# Editing a minibinder against a streptococcal diphosphokinase

The target was 2-amino-4-hydroxy-6-hydroxymethyldihydropteridine diphosphokinase from Streptococcus.

Target sequence: MTKVYLSLGSNIGDKKAYLLAALERLEQLAQTSVTSVSSFYETAAWGKTDQDDFLNSCCELETDLTPQELLLACQNIEKELKRVRHEHWGPRTIDIDILLYGNETIATENLSVPHPYMTERAFVLVPLEEIAPQLQLNGQSISSYLAHLNVQEVRKLLV

Starting binder sequence: RPERRLFDPSVSLEEFLAQFGSAEELDAFLREQKKRPIFRGAPAKFALEALRETAIAMGNPEALAVVDRVLSQ

Predicted complex (target, then binder):
Amino acid sequence: MTKVYLSLGSNIGDKKAYLLAALERLEQLAQTSVTSVSSFYETAAWGKTDQDDFLNSCCELETDLTPQELLLACQNIEKELKRVRHEHWGPRTIDIDILLYGNETIATENLSVPHPYMTERAFVLVPLEEIAPQLQLNGQSISSYLAHLNVQEVRKLLV
Amino acid sequence: RPERRLFDPSVSLEEFLAQFGSAEELDAFLREQKKRPIFRGAPAKFALEALRETAIAMGNPEALAVVDRVLSQ
Repeated sequence: MTKVYLSLGSNIGDKKAYLLAALERLEQLAQTSVTSVSSFYETAAWGKTDQDDFLNSCCELETDLTPQELLLACQNIEKELKRVRHEHWGPRTIDIDILLYGNETIATENLSVPHPYMTERAFVLVPLEEIAPQLQLNGQSISSYLAHLNVQEVRKLLV
Repeated sequence: RPERRLFDPSVSLEEFLAQFGSAEELDAFLREQKKRPIFRGAPAKFALEALRETAIAMGNPEALAVVDRVLSQ
């Protein structure tokens, strides 16, 4: 089995319900198990914007699915969950991104791993650090990347 | 799939609770859900609290008692 990290995000509707549904569907994938799930994090729009906040999480999987099979499975989950709501919610209710697939580097038309923008996104790195505090990205700690980002906009949801 | 799913936004929580024929059936289901990794920590607590509010709104004290017991564990 290969260790994989995913980022999940939702910005419309019942964001918690969509994130939970996505995590359940990921756990039920063939040859796959969810081994760790971060807290949910809210990304507040800076200042006084009226835009809905994003809700984000990261998870760790162990899988025997290939990178392309996993990509297809994630895309199918996104499509399935979009059909649950009317399109007035916008084009996306849930995003699932593959961040890392073991130690592999993948560069195809439809899949880039490591994810090309993950080191620039506090809403990815903050939840990722929670579940993988020792993870190195390009030989650097997650905290070293976070030092150059606006982490104040990302807040852990407490229950 | 014919499986009951706590985390299915296509099914209202009222409809979800109505699928169970008894408090014992709901209890068994929730105990199995607690064994799952996604059922640890804050995400699961959000789901259980929403069920609790739904059981109150439906006037279903047996479901409420089950959810309260699961939340206390």

Every structure and every change in binding described here came from a computer prediction, and none was measured in the lab.

## Step 1: R36→Q

Swapping the binder's loop residue R36 for glutamine ranked worse than the starting design. The edit removed a positive charge while keeping a fairly long polar side chain. Neither version could be placed on the target with confidence, so there were no dependable contacts to explain the drop. The starting design remained the running best.

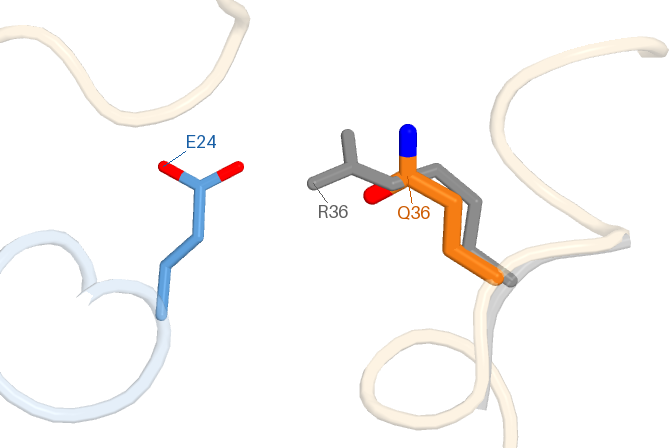
R36→Q near target E24, with the old binder laid onto the new pose, the old side chain in gray, the new one in orange and the target residue in blue. The close-ups each come from a single predicted structure, whose polar contacts are dashed; the discussion ignores those that don't recur across predictions.

## Step 2: R36→E

Glutamate at the same position also underperformed in silico. This time the charge was reversed, and the binder's placement was again uncertain. Taken together, the two edits suggested some preference for arginine here, though they offered no structural reason for it. R36 stayed.

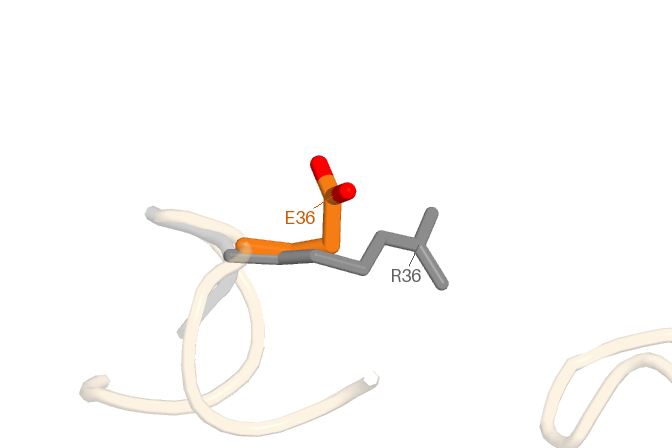
R36→E, with the old binder overlaid on the new pose and no target residue close enough to draw.

## Step 3: R4→L

R4→L, in the loop near the binder's N-terminus, left the ranking essentially unchanged. Trading a charged side chain for a hydrophobic one can pay off when a nonpolar patch is within reach, but the binder still had no well-defined position on the target. The edit was not kept.

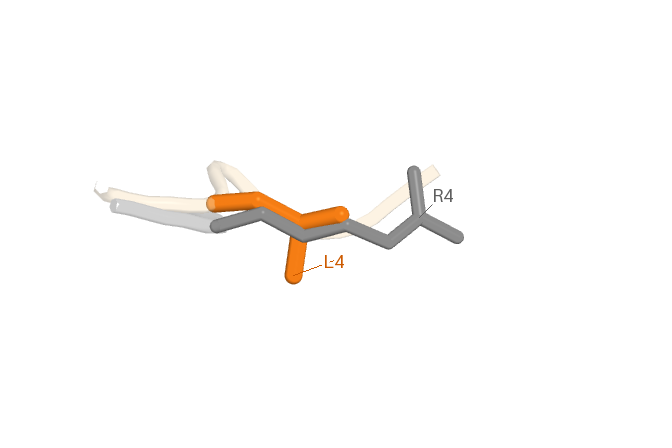
R4→L, with no target residue near enough to be shown.

## Step 4: S10→F

With phenylalanine in place of the binder's S10, the design ranked about level with the start. A large aromatic ring offered much more surface to bury than the small serine in this loop, yet the way the two proteins met remained unresolved. The starting design was still the running best.

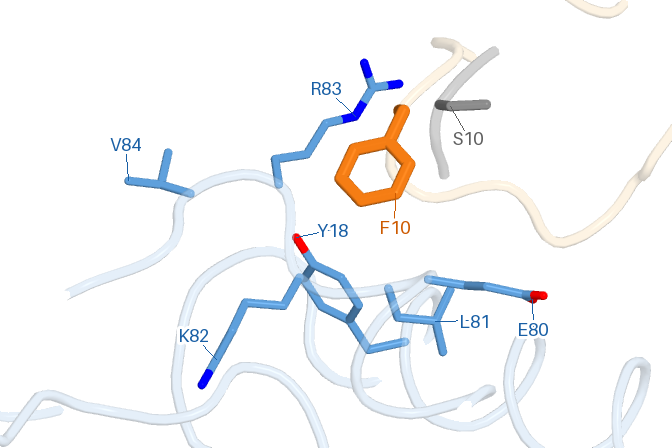
S10→F with target Y18 and the stretch from E80 to V84.

## Step 5: Q33→R

Q33→R, in the binder's second helix, was expected to enhance affinity, and it became the running best. The binder now adopted a pose reliable enough to interpret, in which R33 only grazed E24 on a target helix.

A positive side chain near a glutamate is electrostatically reasonable, and that attraction may have helped orient the binder. So marginal a contact did not fully explain the gain, however.

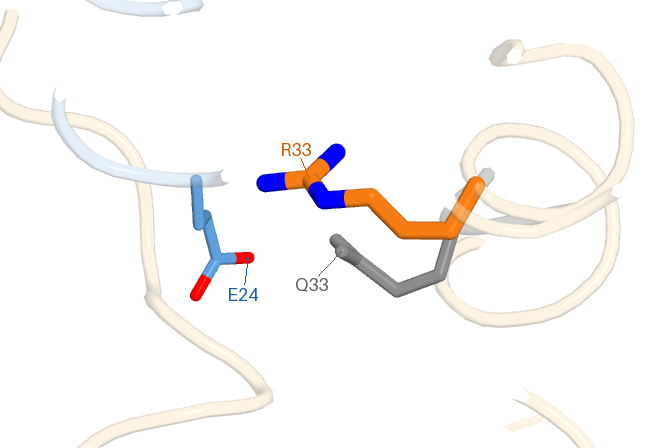
Q33→R beside target E24.

## Step 6: D8→M

Made on the R33 design, D8→M ranked far worse. The binder's D8, a loop residue, had formed a salt bridge with target R25. Methionine has no charge to pair with arginine, and with it the predicted docking became uncertain again. The likely reading was that this charge pair helped hold the binder in place at this stage, so D8 was retained.

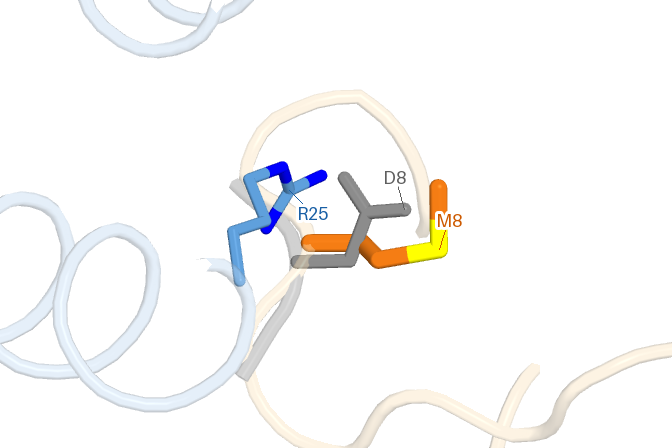
D8→M beside target R25.

## Step 7: P43→V

P43→V, in the binder's third helix, was expected to hurt binding. Proline had rested against F40 in a target loop, whereas the valine variant had no trustworthy placement. Proline rings often sit well against aromatic faces, and valine, being branched close to the backbone, may have fitted that spot poorly without being long enough to reach another. The running best was unchanged.

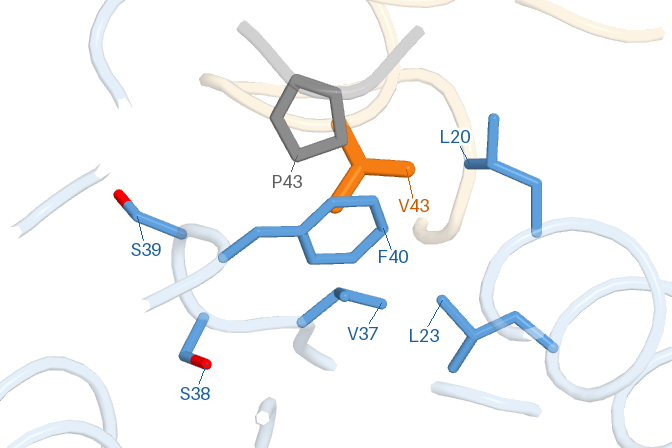
P43→V with target L20, L23 and V37 through F40.

## Step 8: P37→V

Valine in place of the binder's loop residue P37 made no appreciable difference to the ranking. Proline had lain against T35 on a target strand, and valine touched both T35 and its neighbor S36. Elsewhere, binder E3 lost its hydrogen bond to target Q28. The gain and the loss may have offset each other, and the edit was not carried forward.

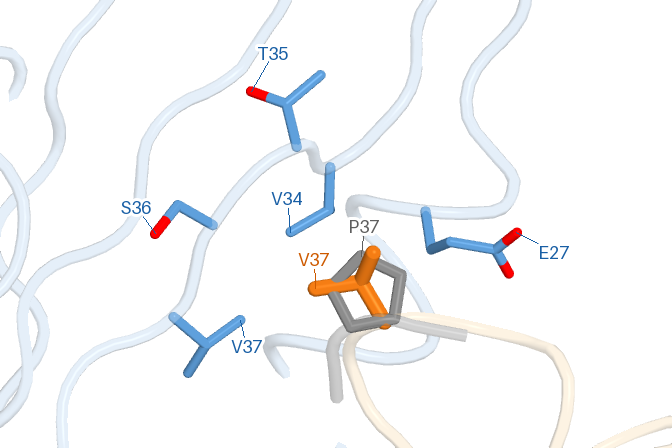
P37→V with target E27 and the strand from V34 to V37.

## Step 9: P43→F

P43→F outperformed the running best in silico by a wide margin and was kept alongside R33. Where proline had contacted target F40, the phenylalanine lay against L20, L23 and E24 on a target helix. The leucines there offered a hydrophobic surface well suited to an aromatic ring.

The surrounding interface rearranged as well. Binder I38 gained a backbone-to-backbone hydrogen bond with target V34, binder F46 settled against target F40, and binder L6 met target E24. In exchange, the binder's F7, P9 and R36 gave up their packing against target E24, A21 and E27, respectively.

Since valine had ranked worse here, hydrophobicity alone was probably insufficient. The size and reach of the ring seemed to matter, along with the new arrangement it allowed.

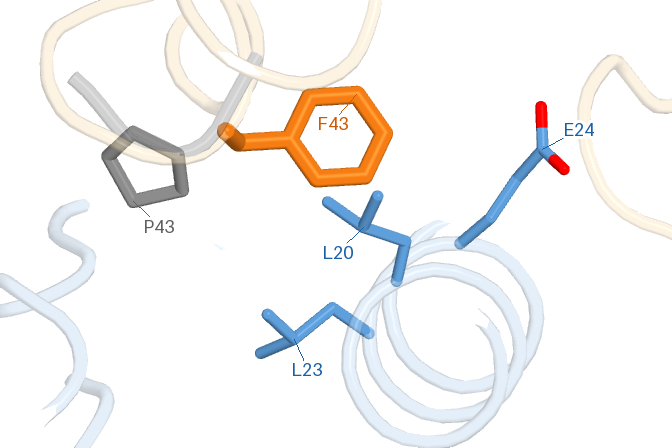
P43→F with target L20, L23 and E24, the old binder superimposed on the new pose.

## Step 10: V11→P

On the R33/F43 design, V11→P was expected to reduce affinity sharply. Neither residue made a consistent contact with the target from this binder loop, but nearby binder L6 lost its packing against target E24.

The effect was therefore probably indirect. Proline restricts the backbone and lacks an amide hydrogen, so it may have altered how the loop presented its other residues. V11 stayed.

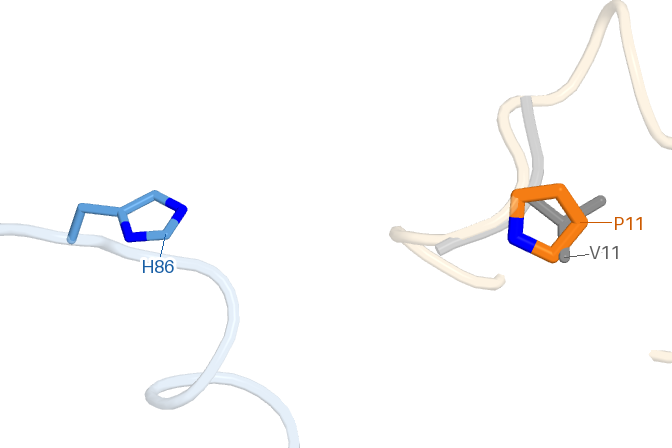
V11→P near target H86.

## Step 11: I38→E

Glutamate at binder loop position 38 ranked far worse than isoleucine. I38 had nestled among target L23, E27 and V34 while its backbone hydrogen-bonded to that of V34. E38 kept only the contact with E27, and the whole pose shifted.

Binder E3 came away from target Q28, and binder L6 stopped packing against target E24. New contacts from binder F7, A42 and F43 to target E24, T35 and E27, respectively, did not compensate. A carboxylate was plausibly a poor match twice over, since the site was partly hydrophobic and already held a negative charge. The edit was discarded.

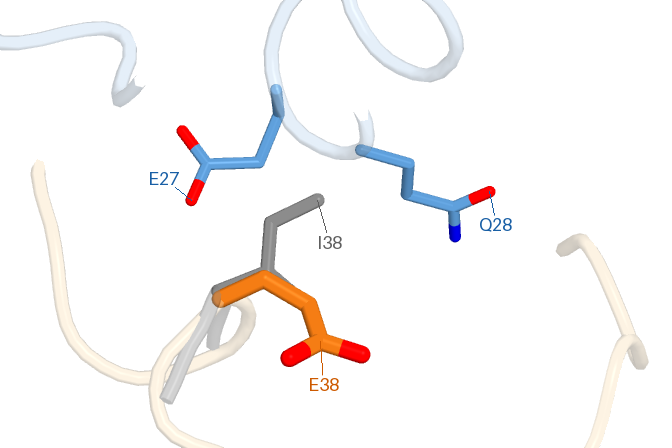
I38→E with target E27 and Q28, the old binder laid over the new pose.

## Step 12: F7→M

F7→M, in the binder's N-terminal loop, underperformed in silico. Phenylalanine had covered target L20 and A21, with a backbone hydrogen bond to target E24. Methionine preserved these and also reached A17, but packing was lost between binder L6 and target E24, and between binder E49 and target V159.

Touching an additional residue did not make a better interface. The rigid ring may have seated the loop on the target helix more firmly than a flexible chain could, and F7 was retained.

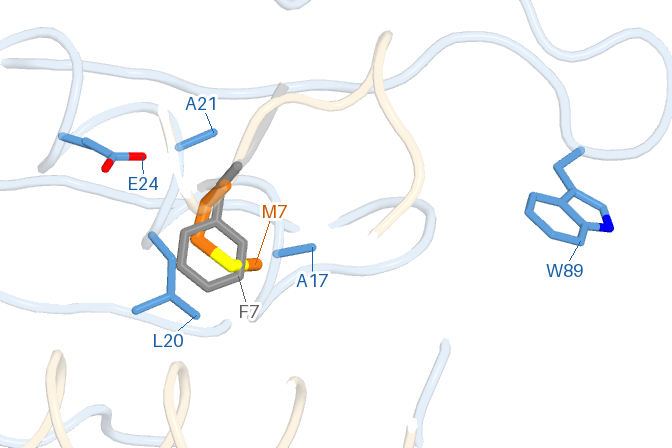
F7→M with target A17, L20, A21, E24 and W89.

## Step 13: P9→D

Replacing the binder's P9 with aspartate was expected to hurt considerably. This loop proline had leaned on target L81 and V84, both helical residues, while aspartate touched only V84. The edit put a charge against a nonpolar patch and removed a backbone constraint, and either could have contributed. P9 stayed in the running best.

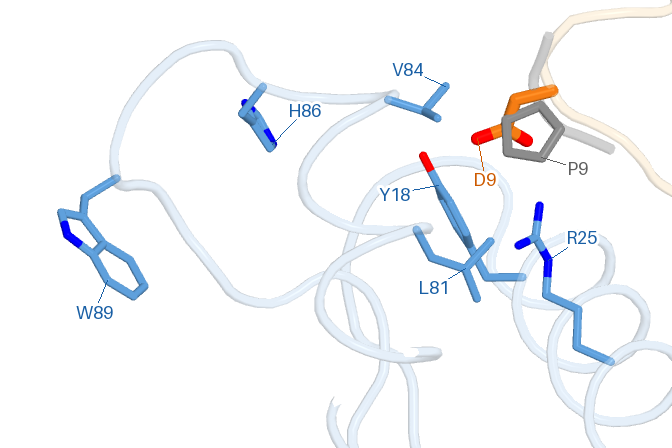
P9→D with target L81 and V84, alongside Y18, R25, H86 and W89.

## Step 14: E49→L

E49→L, in the binder's third helix, ranked about the same as the running best. Both side chains contacted V159, the last residue of the target sequence. Leucine might seem the more natural partner for valine, but a contact at a chain end may be too exposed to reward extra hydrophobicity. The edit was not adopted.

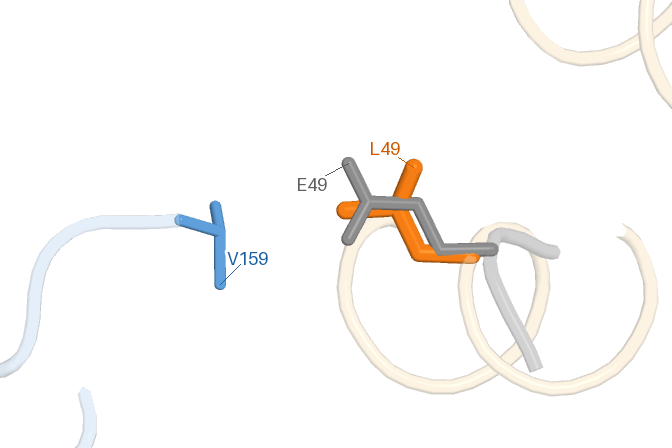
E49→L beside target V159.

## Step 15: F46→N

F46→N, also in the third helix, ranked better and joined R33 and F43 in the running best. Phenylalanine had spread across target K16, L20, F40, L157 and V159. The smaller asparagine let go of L157 and V159, stayed against K16, L20 and F40, and added a hydrogen bond to K16.

This site mixed nonpolar side chains with a charged one. An amide can accept a hydrogen bond from lysine, and that specific interaction may have been worth more than the ring's broader coverage.

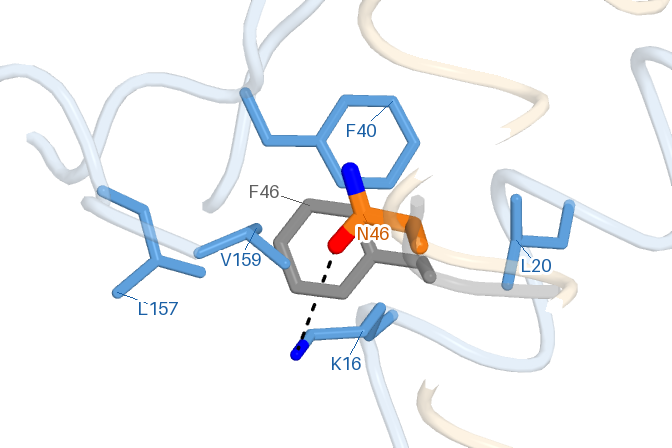
F46→N with target K16, L20, F40, L157 and V159.

## Step 16: K45→A

Trimming the binder's K45 to alanine was expected neither to help nor to hurt appreciably. From the third helix, alanine still reached target V159, as lysine had, so the long charged side chain appeared dispensable. The edit was not kept.

Binder L6 again lost its packing against target E24, this time without a clear penalty. That loss alone was therefore unlikely to explain the drops in steps 10 to 12.

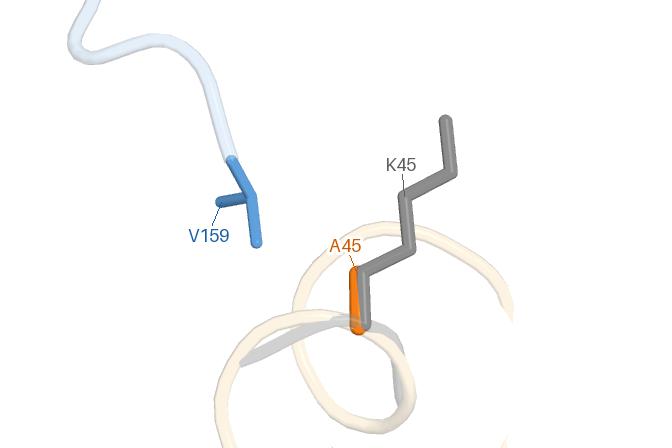
K45→A beside target V159.

## The overall best design

The best design carried Q33→R/P43→F/F46→N. It ranked far better than the start, and its interface was predicted with confidence.

Final binder sequence: RPERRLFDPSVSLEEFLAQFGSAEELDAFLRERKKRPIFRGAFAKNALEALRETAIAMGNPEALAVVDRVLSQ

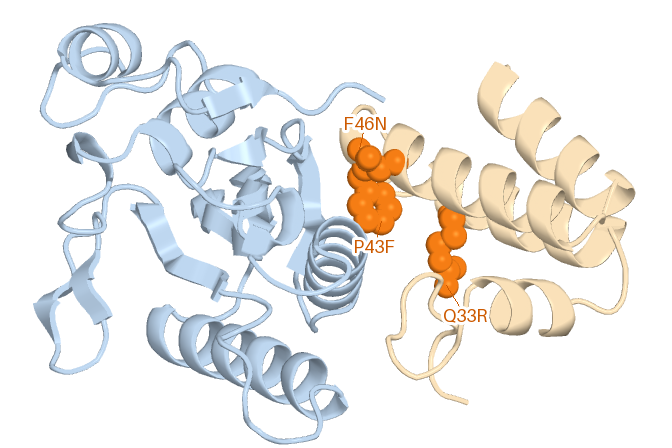
The whole final complex, with the target in pale blue, the binder in pale orange and the side chains that differ from the start as orange spheres.

## What this target wants from a binder

The predictions favored hydrophobic coverage of the target helix around L20, A21 and L23, with aromatic rings at binder positions 7 and 43. They also favored a nonpolar I38 between that helix and the target strand, backbone-bonded to V34, and P9 against target L81 and V84.

Around that core, the preference was for matched polar partners. Binder N46 hydrogen-bonded to target K16, and the backbones of binder L6 and F7 bonded to target E24. Binder R5, which was never edited, formed a salt bridge with target E80 and a hydrogen bond to Q28, despite lying near the like-charged R25. Arginine at binder position 33 and aspartate at 8 were favored when a pose first emerged, although neither was among the final design's main contacts. Positions 37, 45 and 49 tolerated the substitutions tried without benefiting from them.

The predictions argued against acidic side chains at binder positions 9 and 38, proline at 11, methionine at 7 or 8, valine at 43 and, in the starting design, glutamine or glutamate at 36.